# Reshaping a helical minibinder against a DUF3996 protein

The target was a bacterial DUF3996 domain-containing protein: MRKSLFILLLGVISVNLSAQDSGFGLGIIIGEPTGLSLKTWVSQKHAVDAGIAWSLTNDWFHIHADYLIHNFELIDVSKGELPFYFGFGAKIGIGNNFSLGARVPVGLAYLFDDAPLDVFVEVVPALQLINQIQFQMNGGIGIRYWF

The starting design was a 70-residue minibinder: DEEEIIIKIMEDFLDILLIIALKYYKEKGDEKQAKEAIKYNNQLRYYFEIAVEGYKEGYEEYLKRRREKQ

This is the structural model for those sequences.
């Protein structure tokens, strides 16, 4: 697909998407991992996220995907929304060795009511199963722009 | 109810992941890693169950507050 057609398709998608309670979010997360953060709503309370990251200590990169369930009723705020979320996902690492693991993200997201942004913080218990067993507590803070 | 189905699928996936890991390490003859797979899969399940309880308790607390306002 030509670059100009790709840019036009991204523009058309952005115009057709709603604010942060639907549509597609793209941003960054800083922590472990640090990299790109993507999210899309699949229902009023459910979302799928994905991440692409470089390891801060090694020359290889990570991909992950999660299914998230949000509770909008736990925390009341005067402006915006502050859902609690949890989920389950998988991660792969590609470098010298292949790795495969499971993730349980748990976090808070602040959804602005007057901007197409969210800010989030999460803690992610994670378990690498392949190529060796390793338990990790991942997490970070991030921001996304919603198209 | 939809969410209970999703949560049960997630729990079943944890069981499947453990079975896969046990088979992988038993075929390699790596008893240490097989034991660690059981240990840490149980730990991850524990964290998942805490998250589910927090979600459910938050919803029940919301319903309680709503009734008390009436």
């Amino acid at each position: 697909m030509r670059k100009s057609l790709f840019i036009l398709l991204l523009g058309v998608i952005s115009v057709n998407l709603s604010a942060q309670d639907s549509g597609f979010g793209l941003g960054i997360i800083i922590g472990e991992p640090t990299g790109l953060s993507l999210k899309t709503w699949v229902s009023q309370k459910h979302a799928v996220d994905a991440g692409i990251a470089w390891s801060l200590t090694n020359d290889w990169f990570h991909i992950h995907a999660d299914y998230l369930i949000h509770n909008f009723e736990l925390i009341d705020v005067s402006k915006g929304e502050l859902p609690f979320y949890f989920g389950f996902g998988a991660k792969i690492g590609i470098g010298n060795n292949f790795s495969l693991g499971a993730r349980v993200p748990v976090g808070l997201a602040y959804l602005f009511d007057d901007a197409p942004l969210d800010v989030f913080v999460e803690v992610v218990p994670a378990l690498q199963l392949i190529n060796q067993i390793q338990f990790q507590m991942n997490g970070g803070i991030g921001i996304r722009y919603w198209f | 109810d939809e969410e209970e189905i999703i949560i049960k699928i997630m729990e079943d996936f944890l069981d499947i992941l453990l079975i896969i890991a046990l088979k992988y390490y038993k075929e390699k003859g790596d008893e240490k890693q097989a034991k660690e797979a059981i240990k840490y899969n149980n730990q991850l399940r524990y964290y998942f169950e805490i998250a589910v309880e927090g979600y459910k308790e938050g919803y029940e607390e919301y319903l309680k507050r709503r009734r008390e306002k009436q």

The binder's two helices lay against target strands rich in hydrophobic side chains, including F86, F88, V104, L129 and F135. The site also offered polar partners, among them H46, N71 and the backbone of the loop from N131 to I133.

All structures and outcomes here were predicted by computer, and none was checked by experiment. Each candidate carried one or more swaps, always in the binder, made on the best design so far.

## Candidate 1: E3R, L17R and Y40W

E3 hydrogen-bonded to target H46, L17 touched target L129, and Y40 lay against target L127, I133 and F135. Carrying E3R, L17R and Y40W, the modelled complex appeared far less stable than the starting one. No reliable binding arrangement emerged, and the swaps were dropped. Placing arginine's charge beside a leucine may have been costly, but its effect was not isolated.

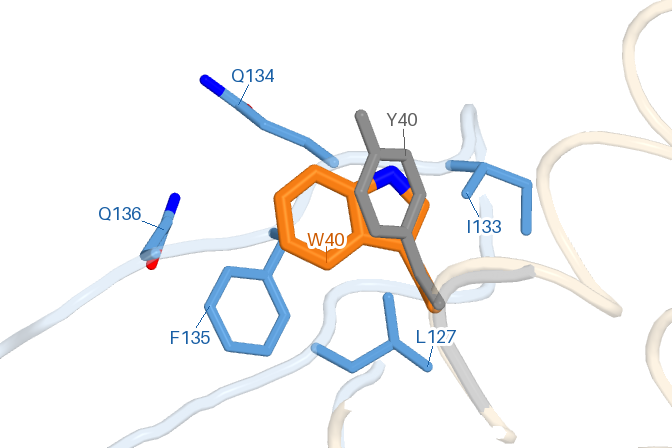
Y40W, overlaid on the earlier pose near target L127, I133 and F135, with the old side chain gray, the new one orange and target residues blue. These views use one predicted model apiece and draw its polar contacts as dashes; the text counts only contacts that most of the models share.

## Candidate 2: Y25F, Q33A and Y40M

Y25 hydrogen-bonded to the target backbone at L129, N131 and Q132, and Q33 did so at I133. Both, like Y40, also leaned on target I133. Predicted binding after Y25F, Q33A and Y40M was much weaker. The binder could not be placed with confidence, so the starting design stayed. Phenylalanine and alanine side chains cannot make those hydrogen bonds, which plausibly contributed.

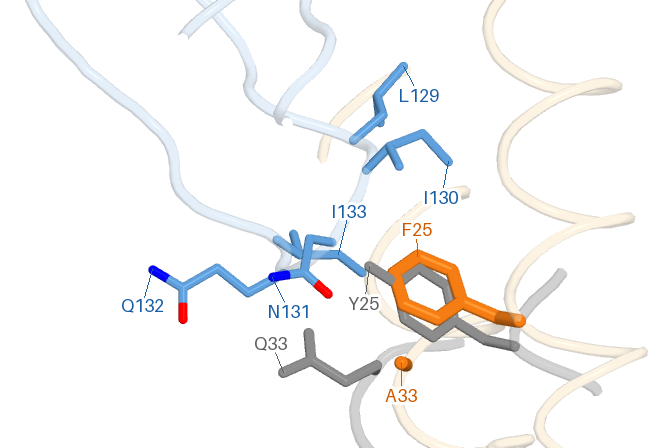
Y25F and Q33A beside target L129 through I133.

## Candidate 3: I7L

I7, in the first helix, rested on target F86. Engineered into the starting design, I7L roughly preserved predicted binding and was not kept. Leucine still touched F86, suggesting that either hydrophobic shape fitted, although binder E3 lost its hydrogen bond to target H46.

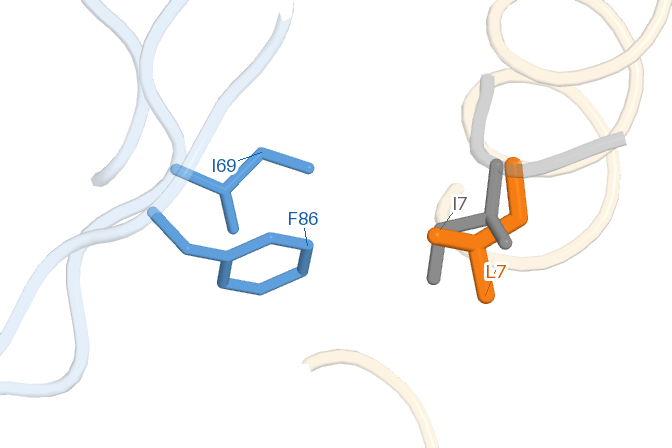
I7L beside target I69 and F86.

## Candidate 4: E3D and F13I

E3 hydrogen-bonded to target H46, and F13 sat against target F88. With E3D and F13I, computed binding came out stronger than for the starting design, and both were kept. Each smaller residue retained its partner, while binder I6 gained contact with target H46. The first helix may have settled more snugly, though neither swap could be credited alone.

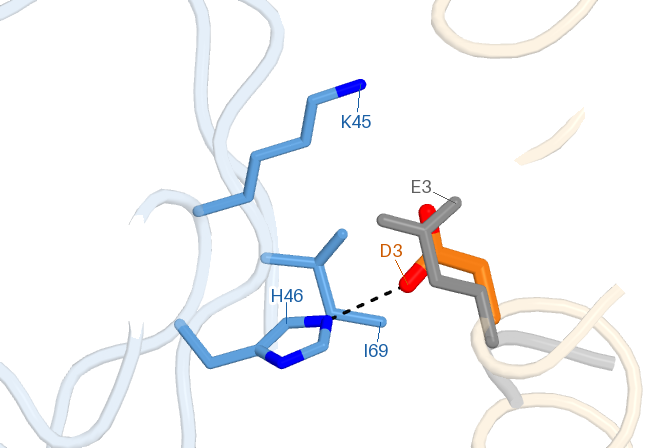
E3D beside target K45, H46 and I69.

## Candidate 5: I6Q and A51R

I6 touched target H46, Y67 and I69, while A51, in the second helix, faced target F86. Introduced into the best design so far, I6Q and A51R produced a large loss in predicted binding and were discarded. The binder's position became uncertain. Both swaps put polar groups against largely hydrophobic surface, where shedding water was probably expensive.

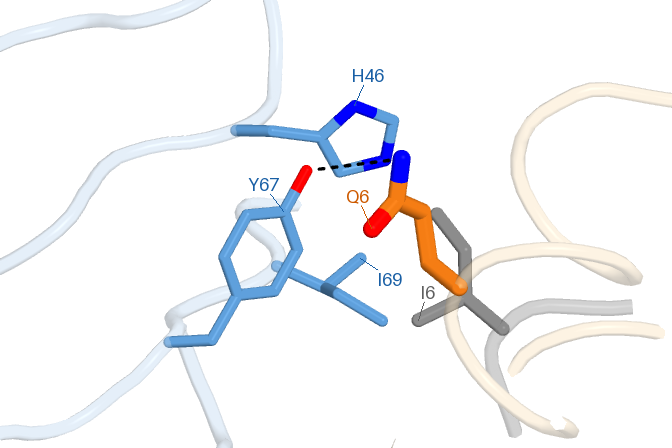
I6Q beside target H46, Y67 and I69.

## Candidate 6: L17M, Q43V and Y47F

L17 touched target L129, Q43 met target F135, and Y47 lay on target P125 and F135. Carrying L17M, Q43V and Y47F, the modelled complex appeared more stable than the best design so far, and all three went forward. M17 additionally reached target F88, G101 and A102, V43 retained F135, and F47 added target M137. Methionine's flexible reach and the removal of polar groups around F135 may both have helped.

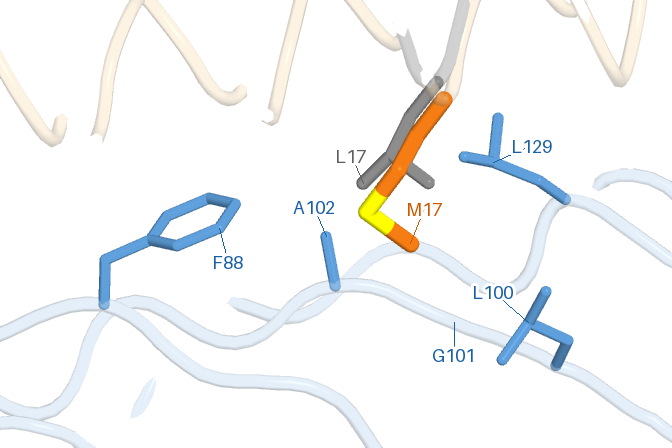
L17M near target F88, A102 and L129, with the old binder overlaid on the new pose.

## Candidate 7: I7E

I7 still rested on target F86. Predicted binding after I7E was much weaker, so isoleucine stayed. Glutamate also reached F86, but binder M10 lost target I69. Since leucine had been tolerated here, the likely problem was a negative charge pressed against a nonpolar ring.

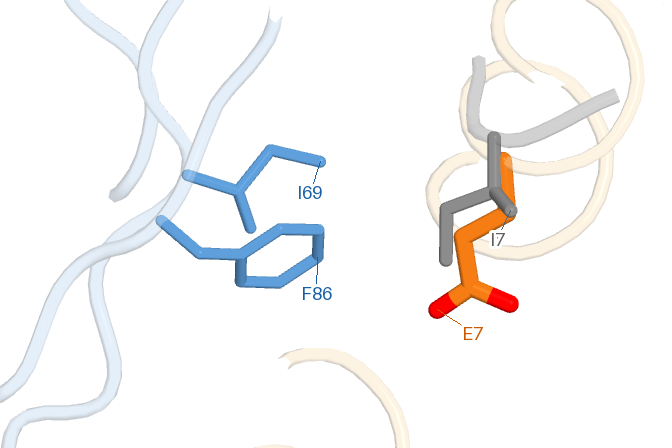
I7E beside target I69 and F86.

## Candidate 8: L18V

L18, in the first helix, made no lasting contact with the target. Engineered into the best design so far, L18V tightened predicted binding and was kept. V18 touched target L129. Valine is shorter and branches closer to the backbone, which may have suited the space there.

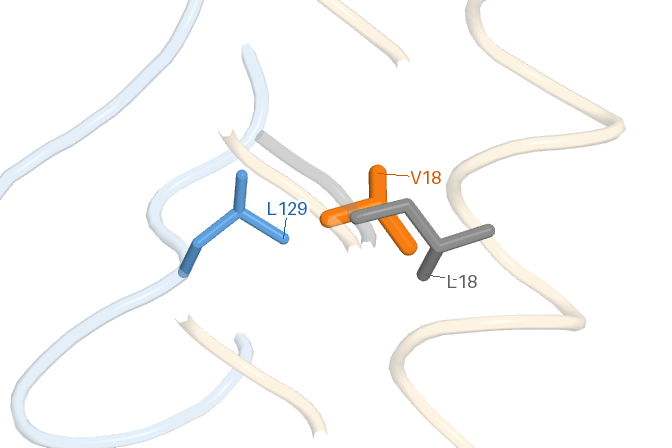
L18V beside target L129.

## Candidate 9: Y55S and Y59T

Y55 covered target I69, H70, N71 and F86, with a backbone hydrogen bond to N71, while Y59 touched target E73. With Y55S and Y59T, computed binding came out stronger than for the best design so far, and both were adopted. S55 kept the backbone bond and touched target F84 and F86, and both new side chains hydrogen-bonded to N71. Short hydroxyl-bearing residues probably matched that amide better than bulky rings did.

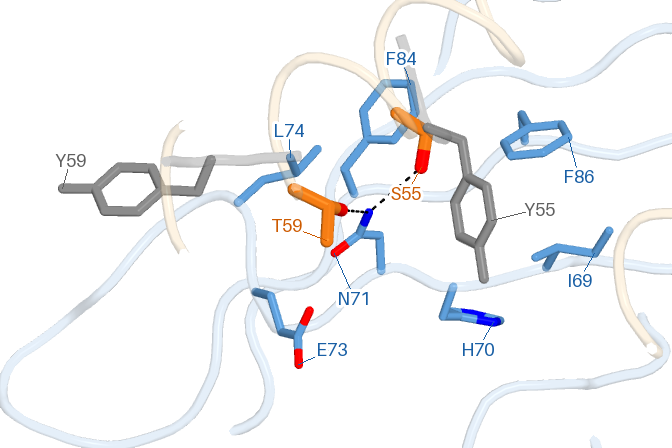
Y55S and Y59T near target N71, E73, F84 and F86.

## Candidate 10: M10Y

M10 spanned target Y67, I69, G87 and F88. Introduced into the best design so far, M10Y produced a large loss in predicted binding and was dropped. Tyrosine retained only F88, while binder M17 lost target F88 and binder V18 lost target L129. A rigid ring apparently could not follow the surface as methionine had.

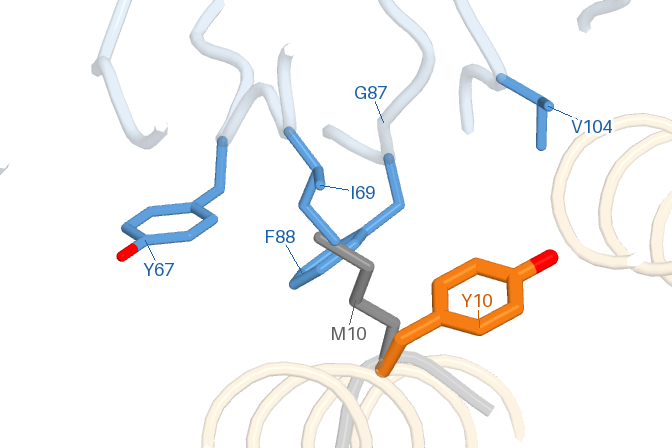
M10Y near target Y67, I69, G87 and F88.

## Candidate 11: E2Q, L14M and Y40W

E2 touched target H46, L14 met target F88, and Y40 lay against target L127 and F135. Carrying E2Q, L14M and Y40W, the modelled complex appeared far less stable than the best design so far, and it was set aside. No trustworthy contacts could be read. Y40W had now featured in two losses, hinting that tryptophan was too bulky, but it had not been tested alone.

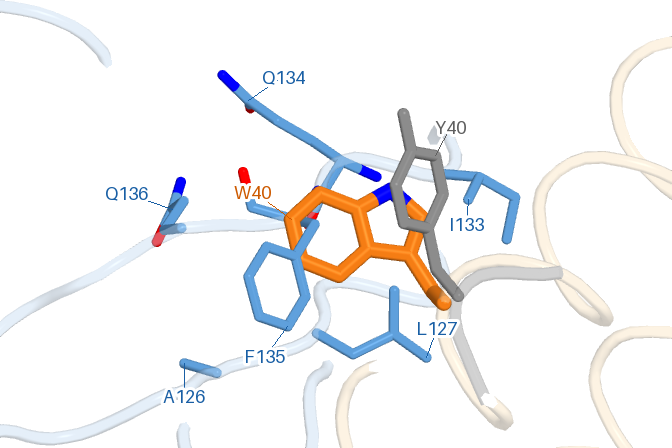
Y40W, overlaid on the earlier pose near target L127, I133 and F135.

## Candidate 12: L14F, Q33L and L44I

L14 touched target F88, Q33 met target I133, and L44 nestled among target V104, P125, A126 and F135. Predicted binding after L14F, Q33L and L44I was much weaker, and none was kept. The binder found no convincing placement. Reshaping the two leucines may have spoiled the fit, though the cause remained unresolved.

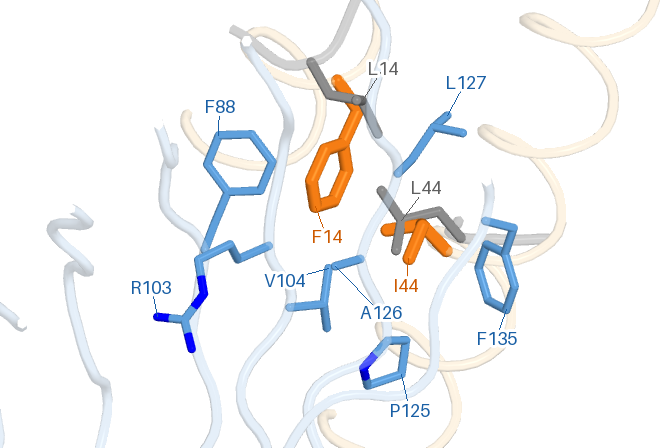
L44I and L14F, overlaid on the earlier pose near target F88, V104, P125 and F135.

## Candidate 13: Y24N

Y24 leaned on target I130 and hydrogen-bonded to target N131. Engineered into the best design so far, Y24N greatly loosened predicted binding, so tyrosine stayed. The variant had no well-defined position on the target. Asparagine can form hydrogen bonds, but it probably lacked the reach and nonpolar surface to serve both partners.

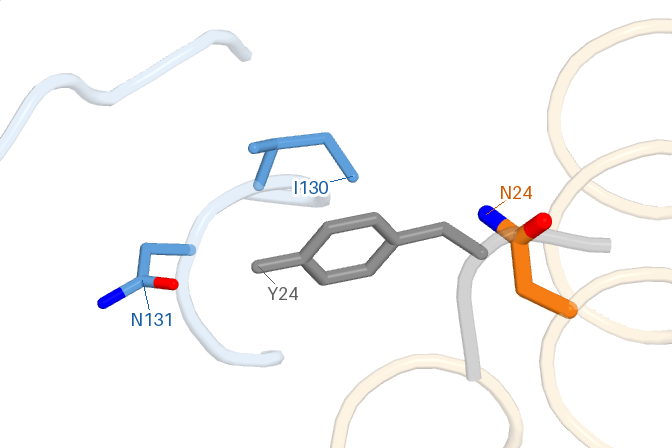
Y24N, overlaid on the earlier pose beside target I130 and N131.

## Candidate 14: I6L, L14F and L44Y

I6 touched target H46, Y67 and I69, L14 met target F88, and L44 contacted target V104, P125, A126 and F135. With I6L, L14F and L44Y, computed binding came out far weaker than for the best design so far, which was retained.

L6 lost target I69, and F14 added target A102. Y44 gained target F88, A102, L127 and a hydrogen bond to the R103 backbone, but gave up P125 and F135. The larger rings may have disturbed the packing despite making new contacts.

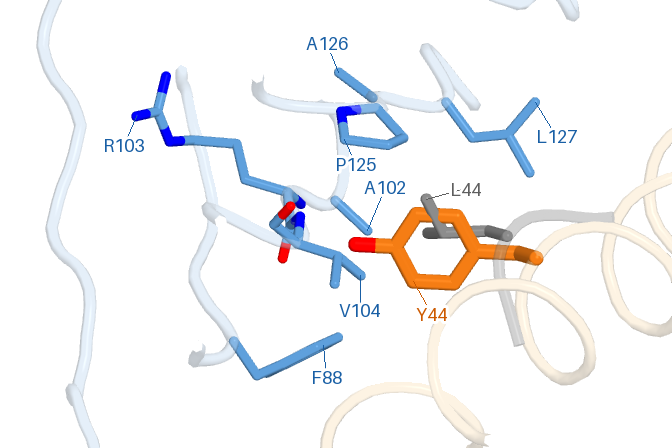
L44Y near target F88, R103 and V104, with the old binder overlaid on the new pose.

## Candidate 15: A34V and F47L

A34 had no consistent target partner, whereas F47 touched target P125, F135 and M137. Introduced into the best design so far, A34V and F47L produced about no net change in predicted binding and were not adopted. V34 also lacked a partner, and L47 retained only P125. The thinner contacts did not explain the even outcome.

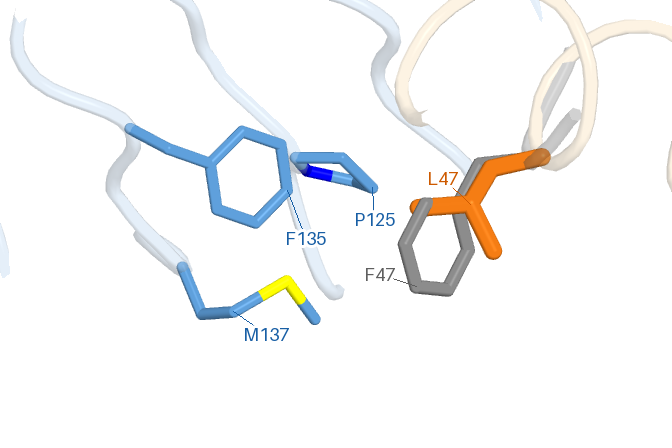
F47L beside target P125, F135 and M137.

## Candidate 16: Y25T

Y25 hydrogen-bonded to the target backbone at L129, N131, Q132 and I133. Carrying Y25T, the modelled complex appeared far less stable than the best design so far, so tyrosine stayed. Threonine touched target I133 but made none of those bonds, probably because its hydroxyl sat too close to the helix to reach.

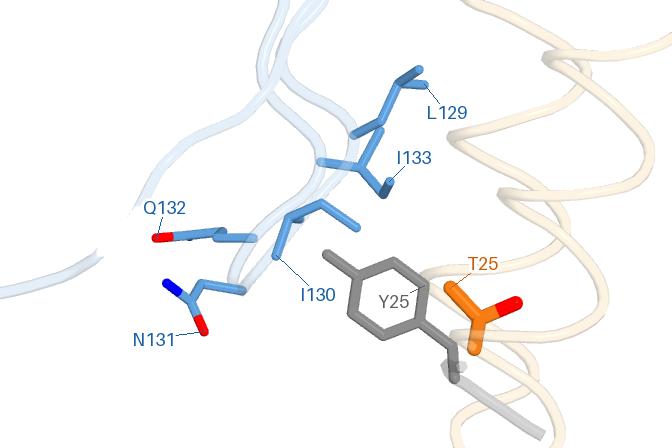
Y25T beside target L129 through I133.

## Candidate 17: I6L and S55K

I6 touched target H46, Y67 and I69, while S55 hydrogen-bonded to target N71 and met target F84 and F86. Predicted binding after I6L and S55K was much weaker, and both were dropped. L6 again lost I69. K55 picked up I69 but lost F84 and the side-chain bond to N71. Either swap could have been responsible.

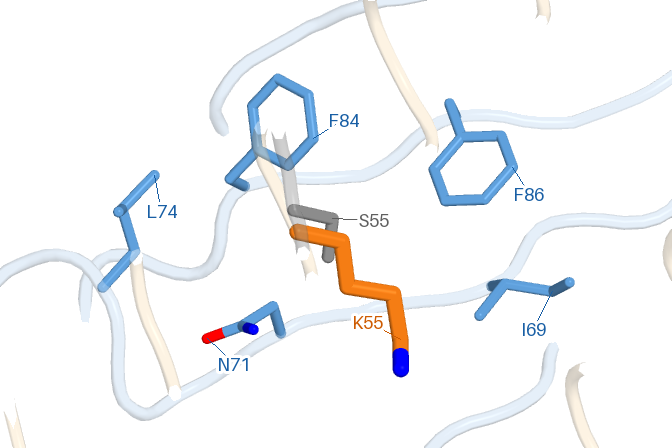
S55K near target I69, N71, F84 and F86.

## Candidate 18: D3E, M17L and Y25F

D3 formed a salt bridge with target K45 and a hydrogen bond with target H46. M17 spanned target F88, L100, G101, A102 and L129, and Y25 bonded to the target loop's backbone. Engineered into the best design so far, D3E, M17L and Y25F greatly loosened predicted binding and were discarded.

E3 touched only target I69, L17 only target L129, and F25 only target I133. Lost polar bonds and reduced packing probably both contributed.

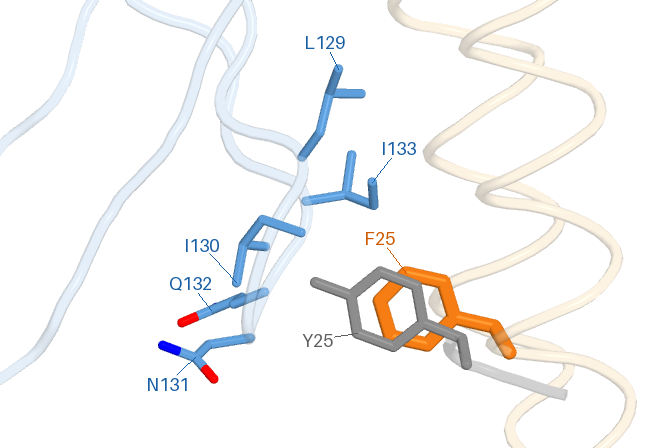
Y25F beside target L129 through I133.

## The final design

The overall best was candidate 9: DEDEIIIKIMEDILDIMVIIALKYYKEKGDEKQAKEAIKYNNVLRYFFEIAVEGSKEGTEEYLKRRREKQ

It carried E3D, F13I, L17M, L18V, Q43V, Y47F, Y55S and Y59T. Its interface was modelled with confidence, and its predicted binding was far stronger than that of the starting design.

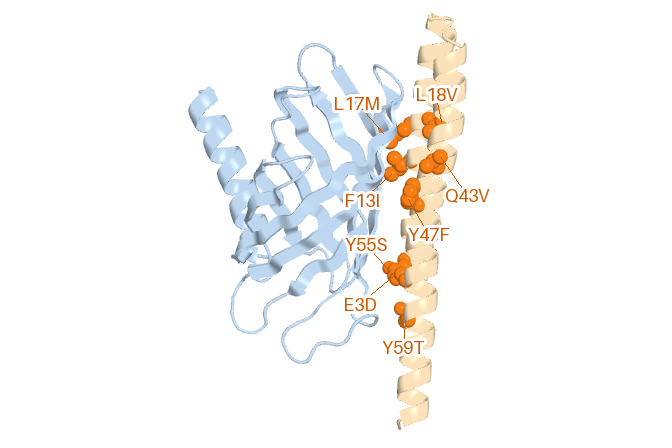
The final complex, with the target pale blue, the binder pale orange and side chains that differ from the start as orange spheres.

## What this target wants from a binder

The predictions favored a hydrophobic center of well-fitted side chains. Binder I6, I7 and M10 covered target Y67, I69, F86 and F88, while binder I13, L14, M17 and V18 continued from F88 to L129. Flexible methionine suited positions 10 and 17. Binder Y40, V43, L44 and F47 surrounded target F135. Leucine was tolerated at position 7 and, alongside A34V, at 47.

Around that center, the predictions favored polar groups with matching reach: aspartate at binder position 3 for target K45 and H46, tyrosines at 24 and 25 for the target stretch from L129 to I133, and serine and threonine at 55 and 59 for target N71.

Single swaps argued most clearly against a negative charge at binder position 7, a bulky ring at 10, and short polar replacements at 24 or 25. Larger rings at 14, 40 and 44, and long positive side chains at 3, 17, 51 and 55, also accompanied large predicted losses, but only in combination with other swaps.